# Fitting a nanobody to a helical LYR protein

A surface that mixes hydrophobic side chains with arginines and exposed backbone poses a chemical problem: a binder must cover the nonpolar parts without stranding polar groups away from water. Here that surface belonged to a Complex 1 LYR protein domain-containing protein from Micromonas.

Target sequence: MGTPRLSGLARQALSLHRALLRAARRKSPEARAGIEAAIRAEFERHRHLDPRDLQAVEHRIRAGRKKLALIDDPNVVAASGMSR

Starting nanobody: QVQLVESGGGLVQPGGSLRLSCAASGFTISDFYMYWVRQAPGKGPEWLSHMDGSSGITKYTDSVKGRFTISRDNAKNTLYLQMNSLKPDDTAVYYCVAIIPVAPAFRYWGQGTQVTVSS

Predicted structure:
Amino acid sequence: MGTPRLSGLARQALSLHRALLRAARRKSPEARAGIEAAIRAEFERHRHLDPRDLQAVEHRIRAGRKKLALIDDPNVVAASGMSR
Amino acid sequence: QVQLVESGGGLVQPGGSLRLSCAASGFTISDFYMYWVRQAPGKGPEWLSHMDGSSGITKYTDSVKGRFTISRDNAKNTLYLQMNSLKPDDTAVYYCVAIIPVAPAFRYWGQGTQVTVSS
């Protein structure tokens, strides 16, 4: 595909990523680094996902939104593996 | 629409230098994981270097570490690859690739720029 448009799911994913970064910027340098490392780890874990498998893509976006809610918890110090 | 346009390739002698550019439109490059990938004739793609979005953390494959430097100019929405000490084995088409970090299934490729290292 020469010049693809962002799909609705791609836009949702990008919006989620921006929200994760905004949340991380509100944290200490140590917690921020942990959150960014967890995002990279999740990226590597799922980089083979077929974009045509819409159910799997939607599942990953929902999982990311749950992790965002945990990060917005003011008690989160580090987000290793997106659990804390 | 998403578009990536590579430029700066060409013919260069061994030991020479080139700087590749990747101009992006339709999205902000700091929101993406940005990669340089090359493909030589008859070989699979080689993922050379990347720069993480807002953190700016960089990584390199062993074959180019110390010779190539990835960088970006967010004001110009442009990614760069500085290529020094070029060798004939570096001859390939070079692509820039943008990947959405939380949804890596969404990958956007440029058209590529040819680099030829030859005496």
């Amino acid at each position: 595909m020469g010049t693809p448009r962002l799909s609705g799911l791609a836009r949702q994913a990008l919006s989620l990523h921006r929200a994760l970064l905004r949340a991380a910027r509100r944290k200490s340098p140590e917690a921020r680094a942990g959150i960014e490392a967890a995002i990279r780890a999740e990226f590597e874990r799922h980089r083979h996902l077929d974009p045509r498998d819409l159910q799997a893509v939607e599942h990953r976006i929902r999982a990311g939104r749950k992790k965002l809610a945990l990060i917005d918890d003011p008690n989160v110090v580090a987000a290793s593996g997106m659990s804390r | 629409q998403v578009q990536l346009v590579e430029s700066g390739g060409g013919l260069v002698q061994p030991g020479g230098s080139l700087r590749l550019s990747c101009a992006a439109s339709g999205f902000t490059i700091s929101d993406f994981y940005m990669y340089w990938v090359r493909q030589a004739p008859g070989k699979g793609p080689e993922w050379l270097s990347h720069m993480d979005g807002s953190s700016g953390i960089t990584k390199y494959t062993d074959s180019v570490k110390g010779r190539f430097t990835i960088s970006r100019d967010n004001a110009k929405n442009t990614l760069y690859l500085q290529m020094n000490s070029l060798k004939p084995d570096d001859t390939a088409v070079y692509y820039c690739v943008a990947i959405i970090p939380v949804a890596p299934a969404f990958r956007y490729w440029g058209q590529g720029t040819q680099v030829t290292v030859s005496s």

All structures were computed, and outcomes reflect predicted interface quality rather than measured affinity. Numbering is sequential along each chain, not by an antibody scheme. Each substitution was made in the incumbent, the best nanobody so far.

## Tyrosine 35 to glutamate

The tyrosine 35 to glutamate mutant was predicted to bind far less strongly and was discarded. This framework tyrosine had hydrogen-bonded to target Arg40 and rested against Phe43. The mutant could not be placed reliably, suggesting that a negative charge was no substitute for the ring, even near arginine.

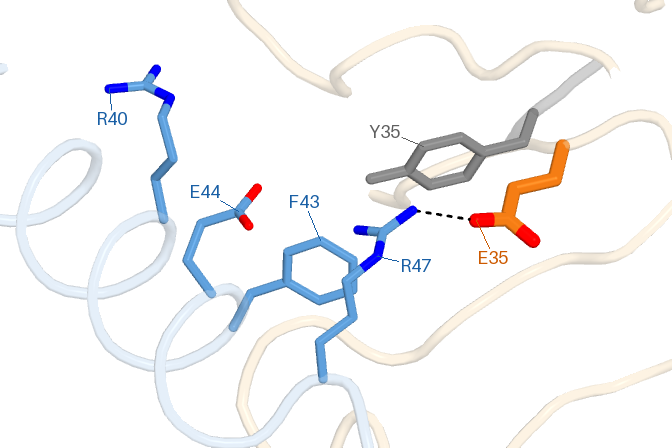
Tyrosine 35 to glutamate, with the old side chain gray, the new one orange, and target Arg40, Phe43, Glu44 and Arg47 blue. Each close-up shows one of several predicted models, with close polar atoms joined by dashes; the text follows the consensus of the predictions, so the two can differ.

## Aspartate 52 to serine

Predicted binding dropped on changing aspartate 52 to serine, so the starting design stayed. The CDR2 aspartate had formed a salt bridge with target Arg40, which neutral serine cannot do. That loss was the likely cost, although the mutant's orientation was uncertain.

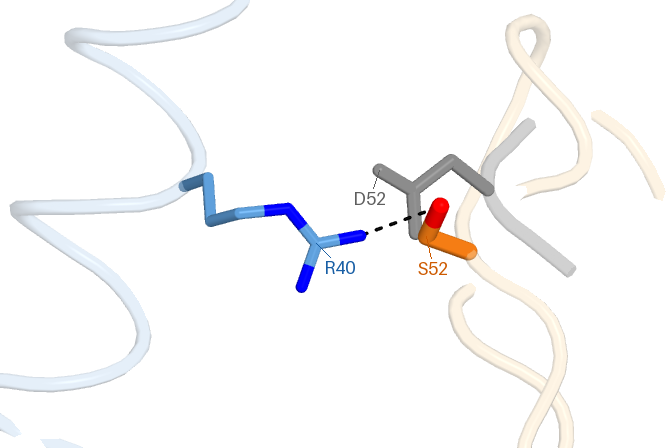
Aspartate 52 to serine, beside target Arg40.

## Histidine 50 to phenylalanine

Histidine 50 to phenylalanine registered a gain in predicted affinity, and this mutant became the incumbent. The CDR2 histidine had touched and hydrogen-bonded to target Arg40, whereas phenylalanine made no consistent contact at this stage. Binder Tyr35 also lost its bond to target Arg40, and binder Ala105 its contact with target Leu49. These contacts did not explain the improvement.

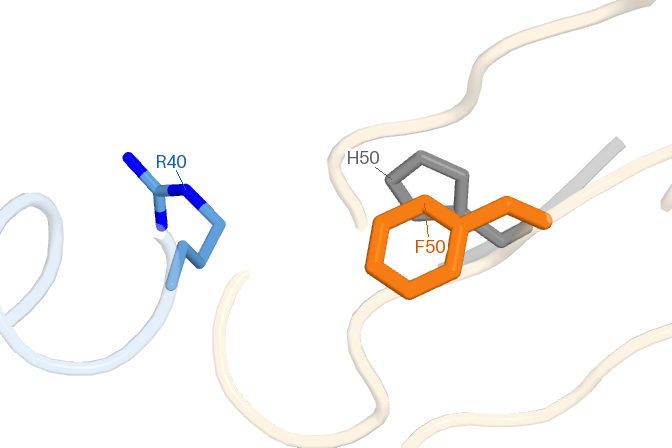
Histidine 50 to phenylalanine, shown with target Arg40.

## Alanine 105 to methionine

With alanine 105 changed to methionine, the modelled grip was tighter than before, and the substitution was kept. In CDR3, alanine had reached only target Pro51, while methionine also met Leu49, Asp50, Val57 and Arg60. Its long, flexible, nonpolar side chain plausibly filled space between the target's loop and helix. Nearby, binder Phe106 gained contact with target Pro51, and binder Arg107 a hydrogen bond to the backbone of target Leu49.

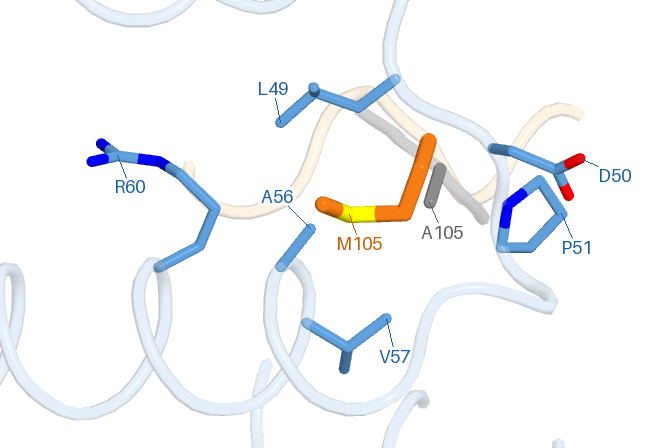
Alanine 105 to methionine, among target Leu49, Asp50, Pro51, Val57 and Arg60.

## Tyrosine 33 to phenylalanine

Against the incumbent, the tyrosine 33 to phenylalanine mutant ranked lower for predicted binding and was set aside. The CDR1 ring still lay against target Arg40 and Phe43, but without its hydroxyl it could not hydrogen-bond to the Arg40 backbone. That bond probably mattered, though binder Met105 also lost contact with target Arg60.

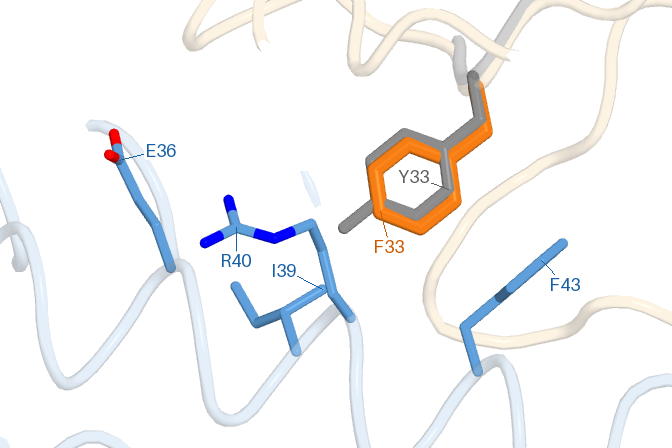
Tyrosine 33 to phenylalanine, near target Glu36, Ile39, Arg40 and Phe43.

## Proline 104 to valine

The proline 104 to valine mutant was expected to bind far less avidly than the incumbent and was dropped. This CDR3 proline had nestled against target Phe43, His46 and Arg47. Valine is similarly small and nonpolar, yet gave no dependable complex, suggesting a need for proline's ring shape or backbone restraint.

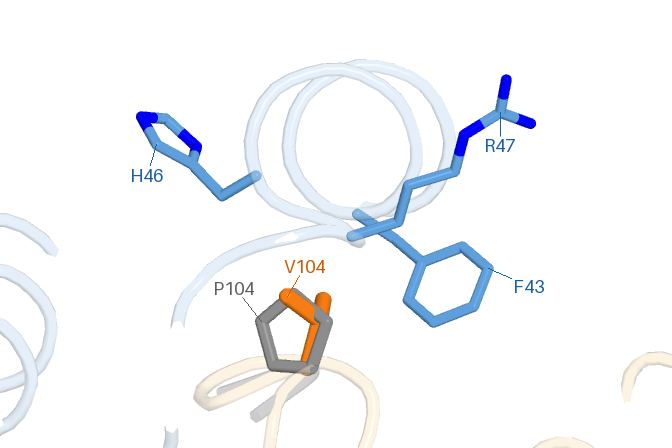
Proline 104 to valine, beside target Phe43, His46 and Arg47.

## Tyrosine 33 to lysine

The tyrosine 33 to lysine mutant bound far less strongly in the prediction and was rejected. Lysine only grazed target Phe43, giving up tyrosine's packing and its bond to the Arg40 backbone. Binder Asp52 lost its salt bridge to target Arg40, and binder Met105 its contacts with target Asp50 and Val57. A positive charge near that arginine may have compounded the loss of the ring.

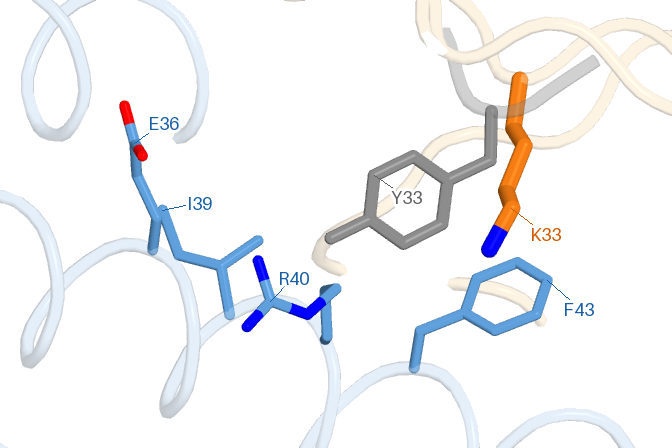
Tyrosine 33 to lysine, near target Glu36, Ile39, Arg40 and Phe43.

## Arginine 107 to leucine

Computed binding fell steeply on changing arginine 107 to leucine, so arginine stayed. This CDR3 residue had hydrogen-bonded to the target backbone at Arg47 and Leu49. The mutant had no well-defined placement, perhaps because leucine's side chain offers that loop no hydrogen-bond donor.

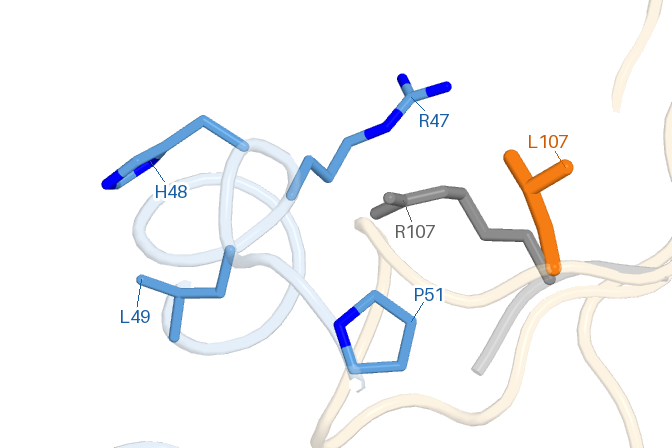
Arginine 107 to leucine, overlaid on the incumbent's pose near target Arg47, His48, Leu49 and Pro51.

## Isoleucine 99 to phenylalanine

Isoleucine 99 to phenylalanine moved predicted affinity up and was carried forward. Both side chains touched target Phe43 from the base of CDR3, but an aromatic partner may have fitted that ring better. Elsewhere, binder Tyr35 gained a hydrogen bond to target Glu44, while binder Asp52 and Met105 gained packing against target Arg40 and Ala56, respectively. Binder Phe106 lost contact with target Pro51. The benefit could therefore have been partly indirect.

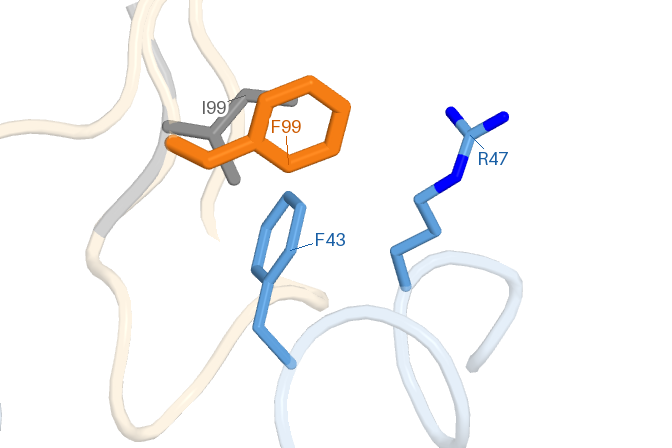
Isoleucine 99 to phenylalanine, beside target Phe43 and Arg47.

## Methionine 105 to alanine

Returning methionine 105 to alanine left the modelled grip far looser, and methionine was retained. It had spanned target Leu49, Pro51, Ala56, Val57 and Arg60, whereas alanine again touched only Pro51. The reversal supported the inference that filling this space mattered.

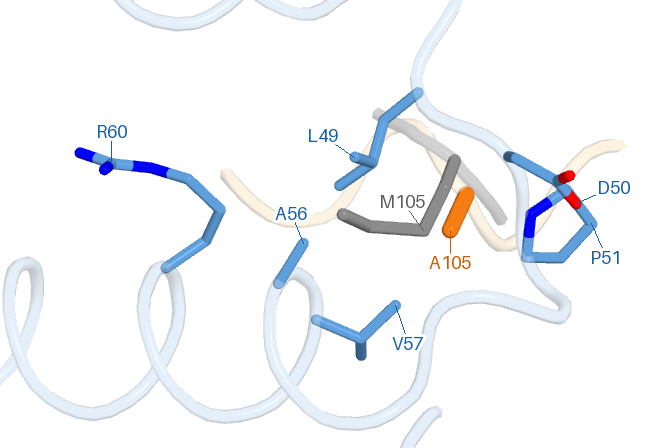
Methionine 105 to alanine, among target Leu49, Pro51, Ala56, Val57 and Arg60.

## Methionine 105 to arginine

The methionine 105 to arginine mutant ranked far below the incumbent for predicted binding and was discarded. Arginine hydrogen-bonded to the backbone of target Pro51 and touched Pro51, Leu54 and Val57, but abandoned Leu49, Ala56 and Arg60. Length alone was apparently insufficient, and a cation may have been ill suited to a largely nonpolar patch bordered by target Arg60.

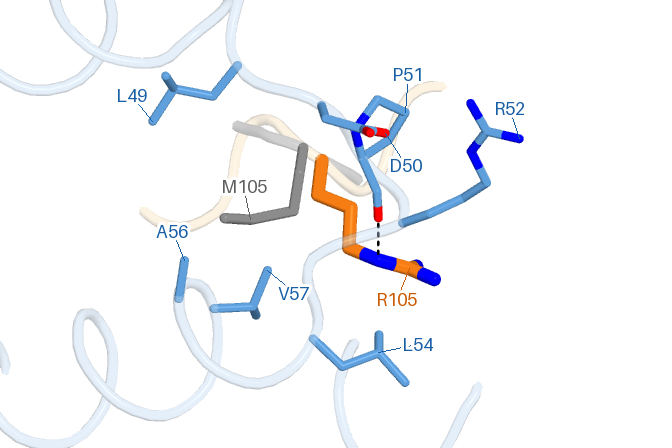
Methionine 105 to arginine, among target Leu49, Pro51, Leu54, Ala56 and Val57.

## Alanine 103 to glutamine

The alanine 103 to glutamine mutant was expected to bind far less avidly and was not kept. This CDR3 alanine had only brushed target Ala13 and Arg60, yet its replacement left no convincing complex. Sparse contact need not mean spare room, and glutamine may have been too large or too polar.

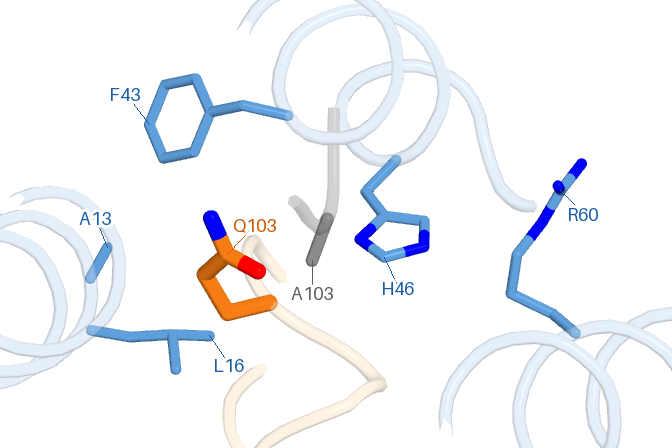
Alanine 103 to glutamine, near target Ala13, Leu16, Phe43, His46 and Arg60.

## Proline 104 to glutamate

The proline 104 to glutamate mutant was predicted to bind much less strongly and was rejected. No reliable arrangement replaced proline's packing against target Phe43, His46 and Arg47. Any attraction to that arginine apparently failed to compensate for losing the ring.

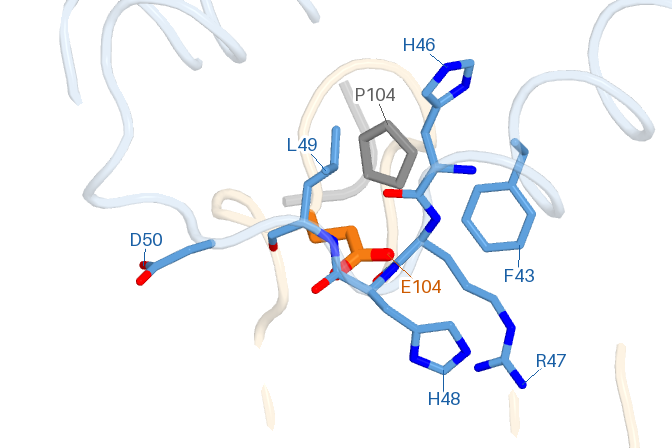
Proline 104 to glutamate, overlaid on the incumbent's pose near target Phe43, His46 and Arg47.

## Tyrosine 33 to arginine

Predicted binding dropped sharply on changing tyrosine 33 to arginine, so tyrosine remained. It had packed against target Arg40 and Phe43 and bonded to the Arg40 backbone, whereas the mutant could not be positioned with confidence. As with lysine, a cation seemed a much poorer replacement than another aromatic ring.

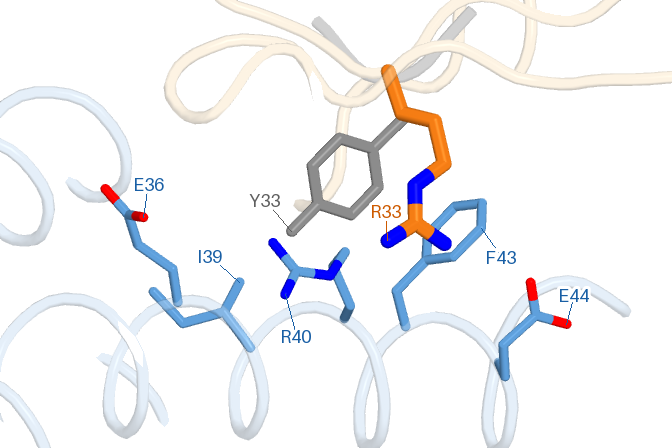
Tyrosine 33 to arginine, overlaid on the incumbent's pose near target Glu36, Arg40, Phe43 and Glu44.

## Phenylalanine 99 to tyrosine

Phenylalanine 99 to tyrosine registered a decline in predicted affinity and was set aside. The ring still met target Phe43, and binder Tyr35 gained a hydrogen bond to target Arg47, but binder Asp52 lost its packing against target Arg40. The added hydroxyl may have been costly to bury, though the contacts gave no clear explanation.

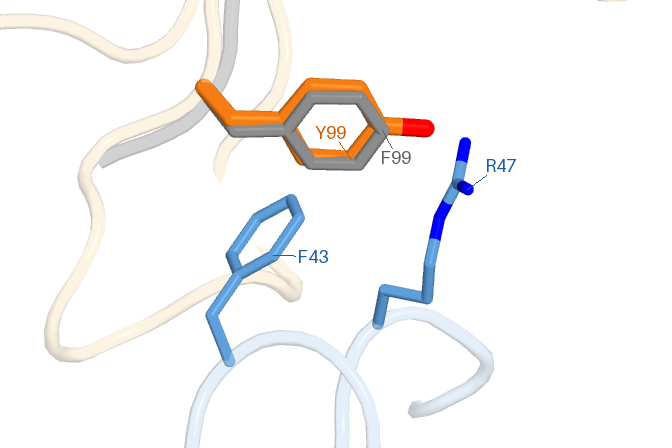
Phenylalanine 99 to tyrosine, beside target Phe43 and Arg47.

## Proline 104 to serine

With proline 104 changed to serine, the computed grip was far looser, and the mutant was dropped. Proline's fit against target Phe43, His46 and Arg47 gave way to an uncertain complex. Nonpolar, charged and small polar replacements had all fared similarly, pointing to proline's particular geometry.

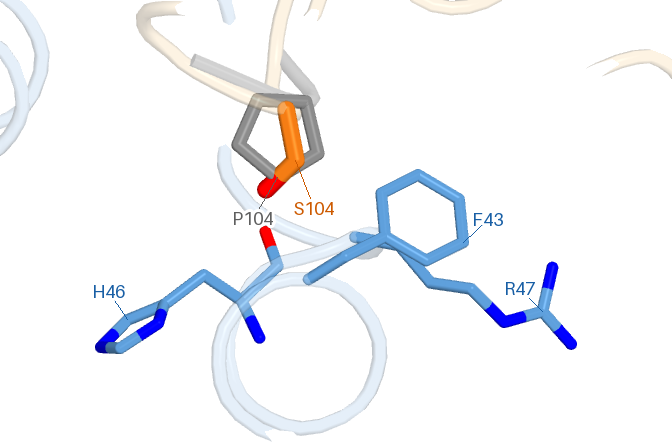
Proline 104 to serine, overlaid on the incumbent's pose near target Phe43, His46 and Arg47.

## Phenylalanine 106 to glycine

Compared with the incumbent, the phenylalanine 106 to glycine mutant ranked far lower for predicted binding and was discarded. The CDR3 ring had covered target Leu9, Ala10 and Val57, and without it no trustworthy placement emerged. Glycine probably both uncovered this hydrophobic patch and loosened the loop.

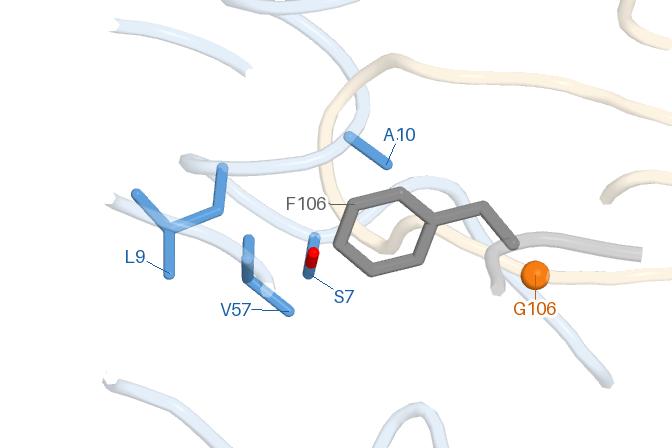
Phenylalanine 106 to glycine, overlaid on the incumbent's pose near target Ser7, Leu9, Ala10 and Val57.

## The resulting design and the target's preferences

The best design combined histidine 50 to phenylalanine, alanine 105 to methionine and isoleucine 99 to phenylalanine. It ranked far above the start for predicted binding, with a confidently modelled interface.

Final nanobody: QVQLVESGGGLVQPGGSLRLSCAASGFTISDFYMYWVRQAPGKGPEWLSFMDGSSGITKYTDSVKGRFTISRDNAKNTLYLQMNSLKPDDTAVYYCVAFIPVAPMFRYWGQGTQVTVSS

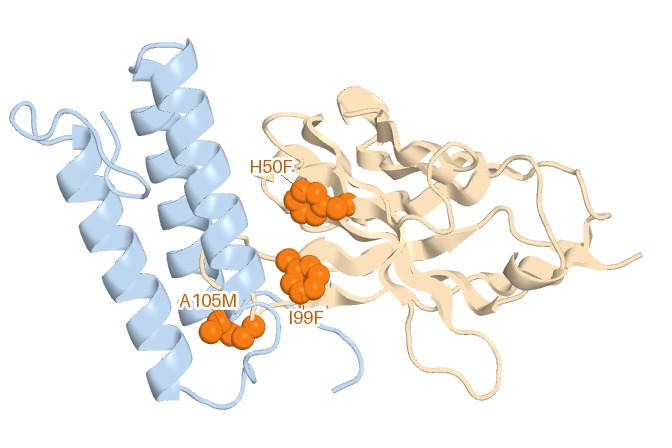
The final complex, with the target pale blue, the binder pale orange, and the substituted binder side chains Phe50, Phe99 and Met105 as orange spheres.

The predictions favored aromatic binder residues around target Phe43: tyrosine at 33 and 35, where hydrogen bonds accompanied the packing, and phenylalanine at 50 and 99. Binder Phe50 did touch target Arg40 and Phe43 in the final model. Charged side chains were favored where they had specific partners, with binder Asp52 pairing with target Arg40 and binder Arg107 bonding to the target's loop backbone.

In the middle of CDR3, the predictions favored a small alanine at 103, a rigid proline at 104, a long nonpolar methionine at 105 and a bulky hydrophobic phenylalanine at 106. They argued against cations at 33 or 105, glutamate at 35, an added hydroxyl at 99, glutamine at 103, replacing the proline, and trimming the side chains at 105 or 106.